The target is a C-GCAxxG-C-C family protein from Oscillospiraceae, possibly a single domain of it: MLEKRCVDYFGQDHNCSMSTFHGGCDEWGVSPCDQTMCVMRGYGGGFGCGNVCGALTGAIAALAAYYIRDPQQRSEAFSQAAAGVVADFKQAFGSEMCADIAPRYKSQGRRCDEVVALTARLMEKYKK

The starting binder is a nanobody: DVQLQESGGGLVQAGGSLRLSCAASGSISSILVVGWWRQAPGKEREFVARIYDGKSPLLADSVKGRFTISIDSAENTLALQMNRLKPEDTAVYYCFALDEDSYWGQGTQVTVSS

In silico complex, binder last:
């Protein structure tokens, strides 16, 4: 289950961006190298400053890794999937920004597990 | 397709309460996300609240502690209980459902007078 894979990673040594990315890669048979995982860590916490949610950026990266297998390749399928995930994410949370979303969970003593979970469901919905 | 119909809007004095309902054509508790956005005159739409997976509510900071979102399984409706209303809560409130596609209701007007 994609949702479970992503949430399990988030419960371990992964931030939100690594979690959705790695879970998506596992589900879709993509093997990211260590360098790629280091890159994904940089997107956590909204780039460390509350910008675009890490769960969302990780999901987009996983979709890119699935659809775009050659750096020279352009993919309309990726672009459409990414746009769908972003639109649905914003509808479900009211914003794409970590600074808007994370405090709602933190005020309840929670991490963003539910954000990772819902984002995994959105990735699955738009991956063809 | 999911058809959504809001009801329960109206005029209320500041400090008052109002309960919005949203009827859905399918089983509302099985929809991935159901919730409410609102739009005040001259402003962009603003997230209010949603329920994830039929059981997990999330509310915007501006309404937390005053609004409650719930599903009435028996009536197959999504409800928004709005307490301690303020003039800034005045808006058209839109029910939405997010599943295979995104669906919106037509909106219901809430007006809070001082």
């Amino acid at each position: 289950m994609l949702e479970k894979r992503c949430v399990d990673y988030f419960g371990q040594d992964h931030n939100c961006s690594m979690s959705t990315f790695h879970g998506g890669c596992d589900e879709w048979g993509v093997s990211p190298c260590d360098q790629t995982m280091c890159v994904m860590r940089g997107y956590g916490g909204g780039f460390g400053c509350g910008n675009v949610c890490g769960a969302l950026t990780g999901a987009i990266a996983a979709l890119a890794a699935y659809y775009i297998r050659d750096p020279q390749q352009r993919s309309e399928a990726f672009s459409q999937a990414a746009a769908g995930v972003v639109a649905d994410f914003k509808q479900a949370f009211g914003s794409e920004m970590c600074a808007d979303i994370a405090p709602r969970y933190k005020s309840q003593g929670r991490r963003c597990d539910e954000v990772v979970a819902l984002t995994a469901r959105l990735m699955e919905k738009y991956k063809k | 397709d999911v058809q959504l119909q809001e009801s329960g809007g109206g005029l209320v004095q500041a400090g008052g309460s109002l309960r919005l309902s949203c009827a859905a054509s399918g089983s509302i508790s099985s929809i991935l996300v159901v919730g409410w956005w609102r739009q005040a005159p001259g402003k962009e739409r603003e997230f209010v609240a949603r329920i994830y997976d039929g059981k997990s509510p999330l509310l915007a900071d501006s309404v937390k502690g005053r609004f409650t979102i719930s599903i009435d399984s028996a009536e197959n409706t999504l409800a928004l209980q709005m307490n301690r209303l303020k003039p800034e809560d005045t808006a058209v409130y839109y029910c939405f459902a997010l599943d295979e596609d995104s669906y919106w209701g037509q909106g219901t007007q809430v007006t809070v007078s001082s």

The site is mostly helical. It combines the target's nonpolar A92, F93 and L118 with polar and charged residues, including E3, D88, Q91, R104, Y105, E114, R121 and K125. The nanobody meets it with all three CDR loops and part of its framework, and is numbered sequentially rather than by an antibody scheme. All structures and binding effects here are computed predictions, not experimental findings.

Each design makes replacements in the binder and is compared with the baseline, the best design so far.

Problem: Is L98E, in CDR3, expected to be affinity-enhancing or affinity-reducing?

Solution: Expected to be strongly reducing. Binder L98 rests against target D88, whereas the variant has no reliable pose. Glutamate probably brings an unwelcome negative charge next to that aspartate.

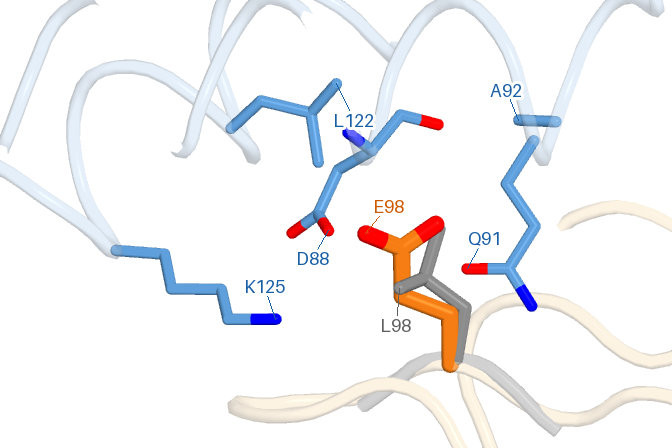
L98E on the baseline pose near target D88 and Q91, with the old side chain gray, the new one orange and target residues blue. Dashes in these pictures mark polar contacts in a single prediction; only those that persist from model to model count as bonds in the text.

Problem: What is the predicted verdict on R50N+L59Y, both in CDR2?

Solution: Highly detrimental. Binder R50 hydrogen-bonds to the target's A92 backbone and Y105 and forms a salt bridge with E114, while binder L59 only grazes target R104. The variant cannot be placed confidently. Asparagine lacks arginine's reach and charge, a plausible cause, although the two replacements are not separated.

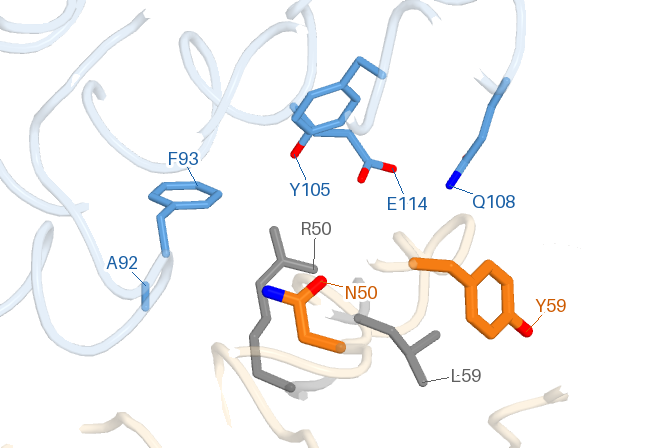
R50N+L59Y with target A92, Y105 and E114.

Problem: Hypothetically, would R50Y alone make this binder worse at binding the target or better?

Solution: Much worse, by prediction, with no dependable pose. Tyrosine can donate a hydrogen bond but cannot form a salt bridge with target E114, which suggests that arginine's charge and multiple donors matter.

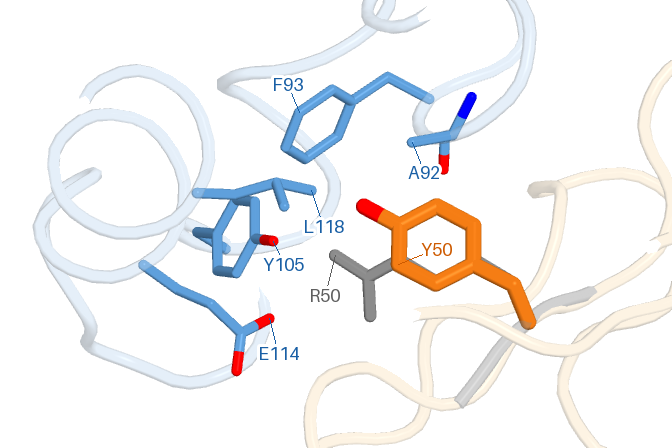
R50Y on the baseline pose near target A92, Y105 and E114.

Problem: Does L58F+L59S, in CDR2, leave predicted binding intact?

Solution: Yes, and it improves it. Binder F58 keeps leucine's contacts with target F93, R104 and Y105 and adds I101, so the larger ring seems to fill this patch more fully. Binder S59 turns a glancing contact with target R104 into a backbone hydrogen bond, while binder F47 loses touch with that arginine. Either replacement could supply the gain, and both enter the baseline.

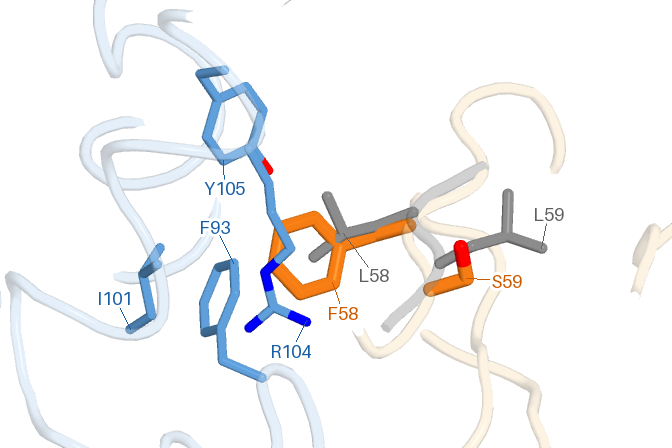
L58F+L59S with target F93, I101, R104 and Y105.

Problem: Is Y52F, in CDR2, a predicted upgrade?

Solution: No, a major downgrade. Binder Y52 hydrogen-bonds to target E3 and lies against E114, A117 and L118. Removing only its hydroxyl leaves the pose uncertain, which points to the bond with E3 as important.

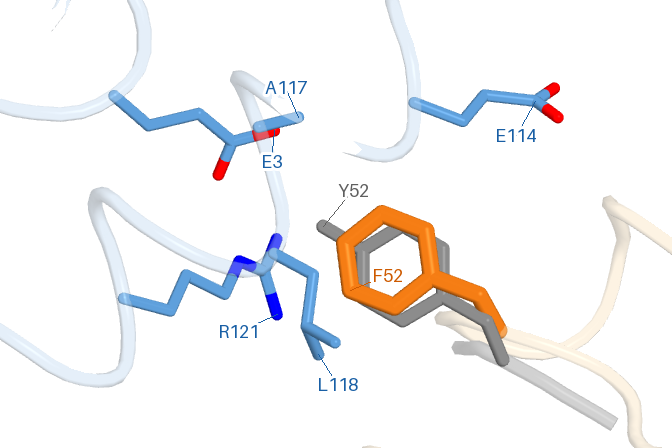
Y52F with target E3, E114, A117 and L118.

Problem: Is S102K, in CDR3, expected to be affinity-enhancing or affinity-reducing?

Solution: Expected to be enhancing. Binder S102 hydrogen-bonds to target Q91, and lysine trades this for a salt bridge with target D88. A long, positive side chain apparently suits this acidic spot. S102K joins L58F+L59S in the baseline.

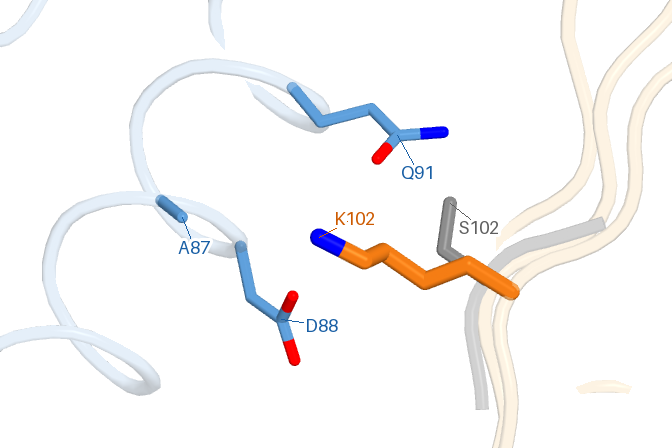
S102K with target D88 and Q91.

Problem: What is the predicted verdict on F58R?

Solution: Severely detrimental. The binder's ring nestles among target F93, I101, R104 and Y105, but arginine yields no trustworthy pose. A positive charge probably fits poorly in a largely nonpolar patch bordered by another arginine.

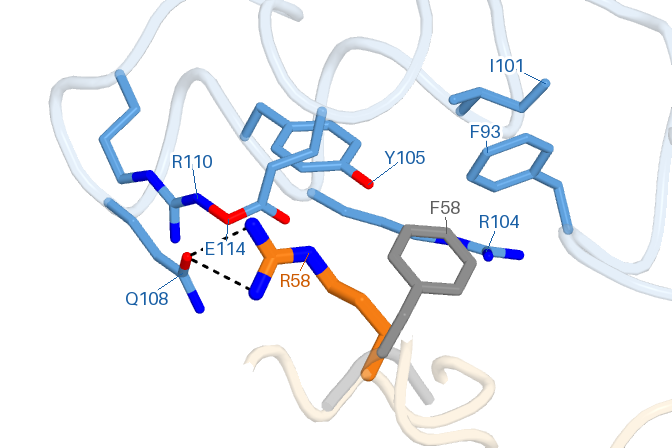
F58R with target F93, I101, R104 and Y105.

Problem: Hypothetically, would L32Y, in CDR1, make binding worse or better?

Solution: Far worse in the model. Binder L32 leans on target R121, and the tyrosine variant has no convincing placement. The ring may be too bulky, though that one contact does little to explain so large a loss.

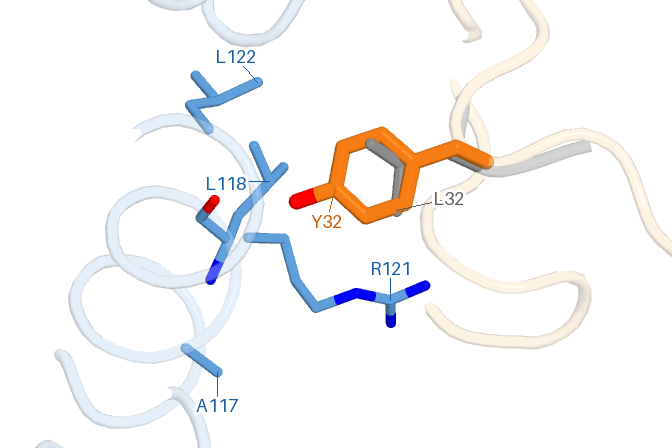
L32Y on the baseline pose near target L118 and R121.

Problem: Does Y52V leave predicted binding intact?

Solution: No, it badly impairs it, and the pose is unresolved. Valine cannot hydrogen-bond to target E3, and is probably too short to cover E114, A117 and L118 as tyrosine does.

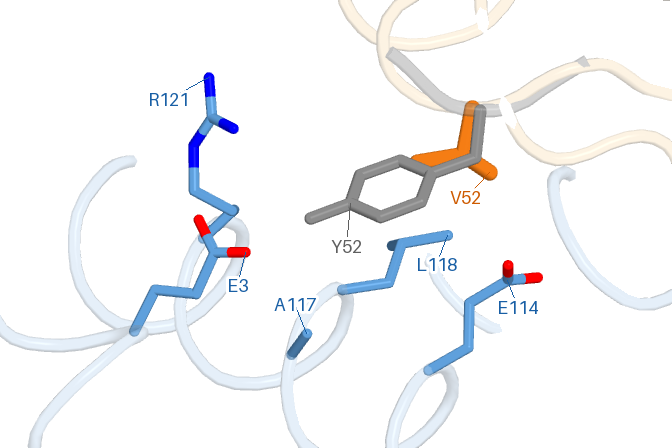
Y52V on the baseline pose near target E3, E114, A117 and L118.

Problem: Is S59Y+F96M, spanning CDR2 and CDR3, a predicted upgrade?

Solution: No, a steep downgrade. In the baseline, binder S59 hydrogen-bonds to target R104 through both backbone and side chain, and binder F96 presses against target Q91. No firm pose emerges for the variant. Crowding at 59 or loss of the flat ring at 96 could be responsible.

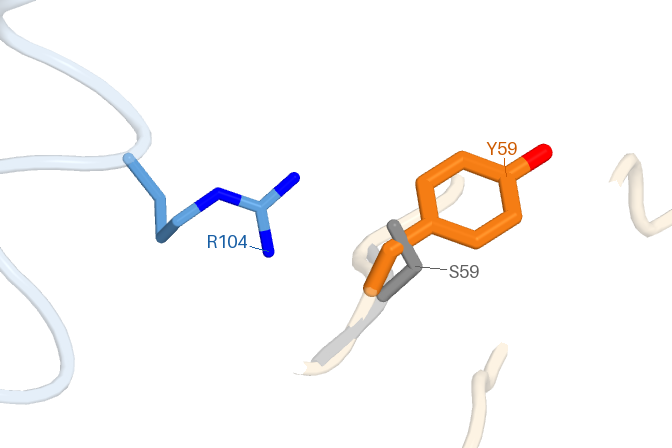
S59Y on the baseline pose near target R104.

Problem: Is L98Y expected to be affinity-enhancing or affinity-reducing?

Solution: Expected to be sharply reducing. Binder L98 now touches both target D88 and Q91, and tyrosine gives no credible pose. Since this uncharged residue fares badly too, repulsion cannot be the whole story at 98. Leucine's size and nonpolar shape probably count.

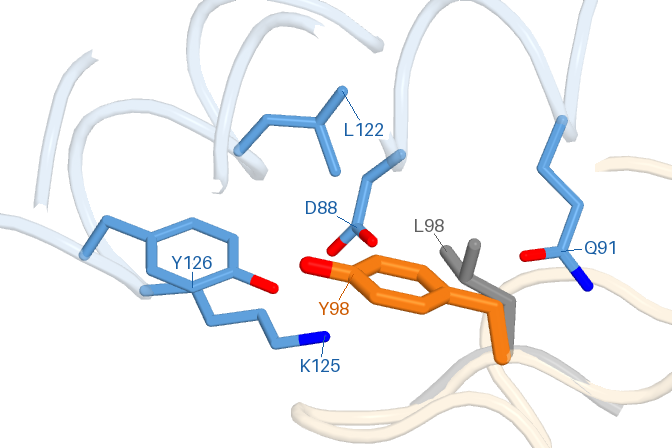
L98Y on the baseline pose near target D88 and Q91.

Problem: What is the predicted verdict on R50W+S59Q?

Solution: Very detrimental, with the binder's position in doubt. Tryptophan cannot reproduce the salt bridge from binder R50 to target E114, and glutamine may disturb the bonds from binder S59 to target R104. The result fits the earlier losses at 50 without isolating either replacement.

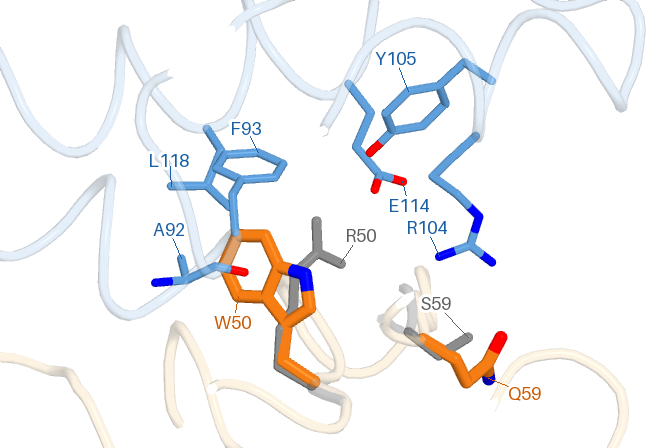
R50W+S59Q on the baseline pose near target A92, R104 and E114.

Problem: Hypothetically, would F96L make binding worse or better?

Solution: Much worse, as modelled, and no pose is well supported. Leucine remains hydrophobic but lacks the flat face that binder F96 offers target Q91. Ring shape may therefore matter, and F96M could have been enough to sink S59Y+F96M.

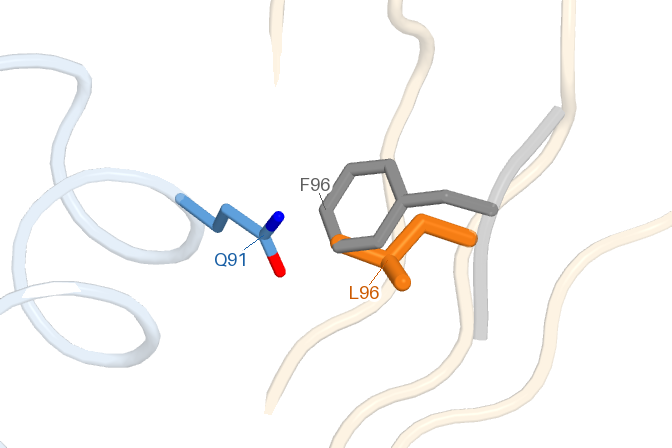
F96L with target Q91.

Problem: Does Y52L+F58L leave predicted binding intact?

Solution: No, it greatly impairs it, leaving no secure pose. The binder gives up the hydroxyl that reaches target E3 and the ring that reaches target I101. The starting design docks with L58, so Y52L is the likelier culprit.

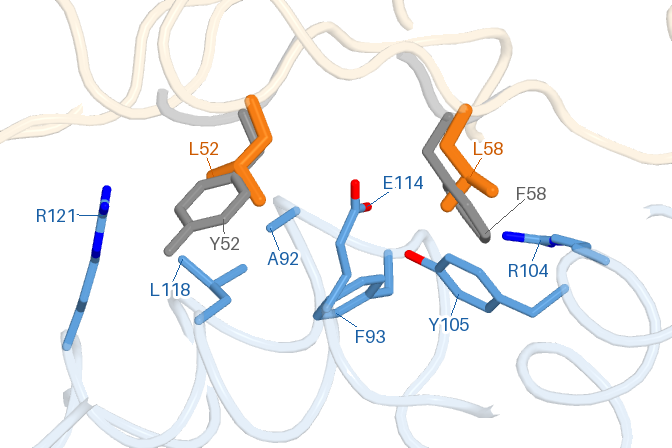
Y52L+F58L with target F93, Y105, E114 and L118.

Problem: Is D53E+L98N, spanning CDR2 and CDR3, a predicted upgrade?

Solution: No, a large downgrade, without a reliable pose. Binder D53 forms a salt bridge with target R121, and glutamate keeps the charge but lengthens the side chain. Asparagine makes binder position 98 polar where leucine contacts target D88 and Q91. Earlier results cast suspicion on L98N, but D53E is not tested alone.

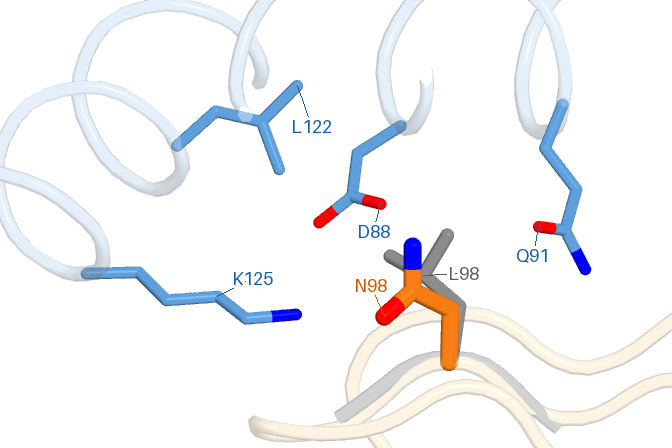
L98N on the baseline pose near target D88 and Q91.

Problem: Is L32E expected to be affinity-enhancing or affinity-reducing?

Solution: Expected to be heavily reducing. Glutamate might seem a natural partner for target R121, yet the variant does not dock with confidence. Taken with L32Y, this suggests that the contact calls for a compact, nonpolar side chain.

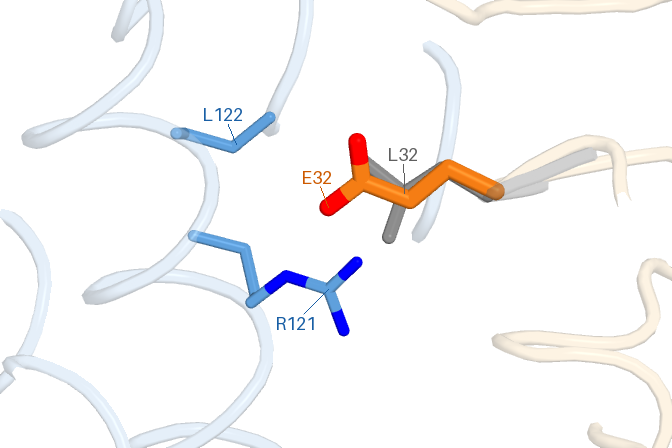
L32E on the baseline pose near target R121 and L122.

Problem: What is the predicted verdict on F58M+E100Q, spanning CDR2 and CDR3?

Solution: Strongly detrimental, with an uncertain pose. Flexible methionine may fill the patch around target F93 and Y105 less well than a ring. Binder E100 bonds to target K125 through its backbone, which glutamine retains, but a negative charge near that lysine disappears. Their separate effects are unknown.

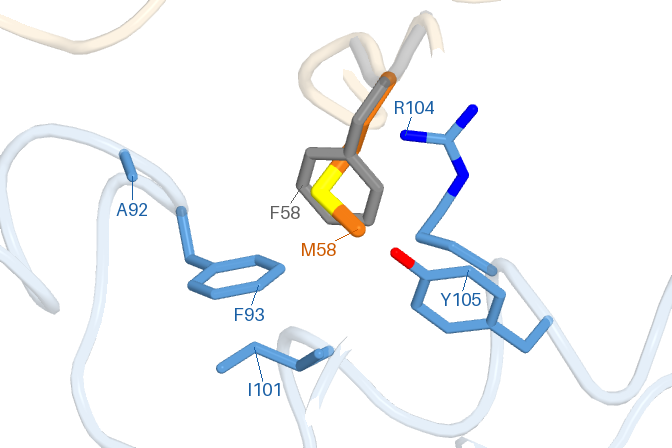
F58M on the baseline pose near target F93, I101, R104 and Y105.

Problem: Hypothetically, would Y52W make binding worse or better?

Solution: Far worse, by prediction, and the pose is unsettled. Tryptophan is aromatic and can donate a hydrogen bond, but its shape differs. Tyrosine alone, among the residues tried, seems to reach target E3 while fitting against E114, A117 and L118.

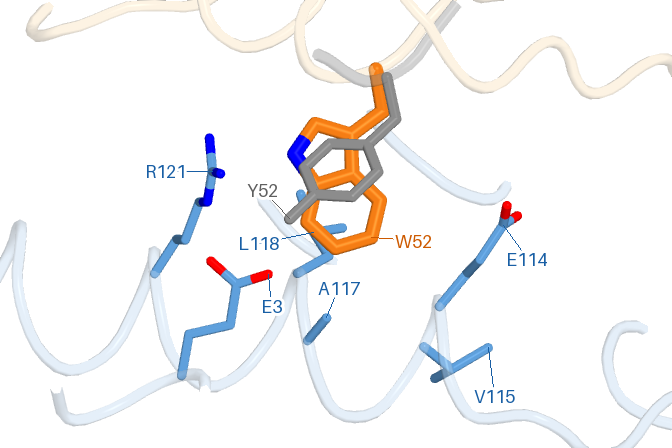
Y52W with target E3, E114, A117 and L118.

The best design overall is L58F+L59S+S102K: DVQLQESGGGLVQAGGSLRLSCAASGSISSILVVGWWRQAPGKEREFVARIYDGKSPFSADSVKGRFTISIDSAENTLALQMNRLKPEDTAVYYCFALDEDKYWGQGTQVTVSS

It is predicted to bind far better than the starting nanobody, although its modelled interface is only moderately confident.

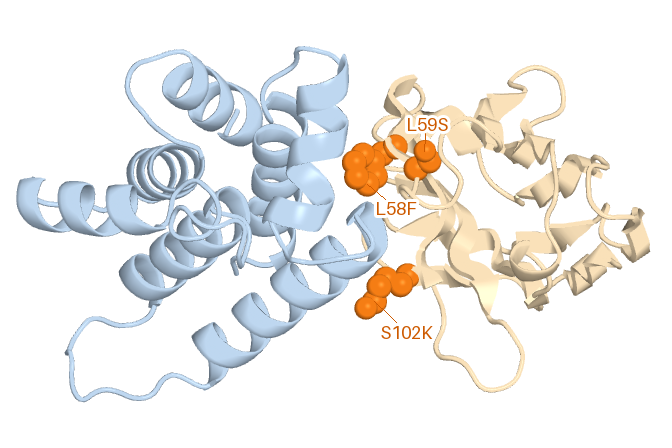
The final complex, with the target pale blue, the binder pale orange and the side chains that differ from the start as orange spheres.

For this target, the predictions favor a binder anchored through CDR2, with arginine at 50 for target E114 and the A92 backbone, and tyrosine at 52 for target E3 and the surface around L118. They also favor phenylalanine at 58, against target F93, I101, R104 and Y105, paired with a small serine at 59 bonding to R104. In CDR3, they favor lysine at 102 for target D88, phenylalanine at 96 against Q91, and leucine at 98 against both. In CDR1, leucine at 32 suits target R121.

The predictions argue against removing the charge at binder position 50, putting charges at 32, 58 or 98, or placing bulky rings at 32 or 98. Even replacements that look conservative, such as Y52F and F96L, are best avoided.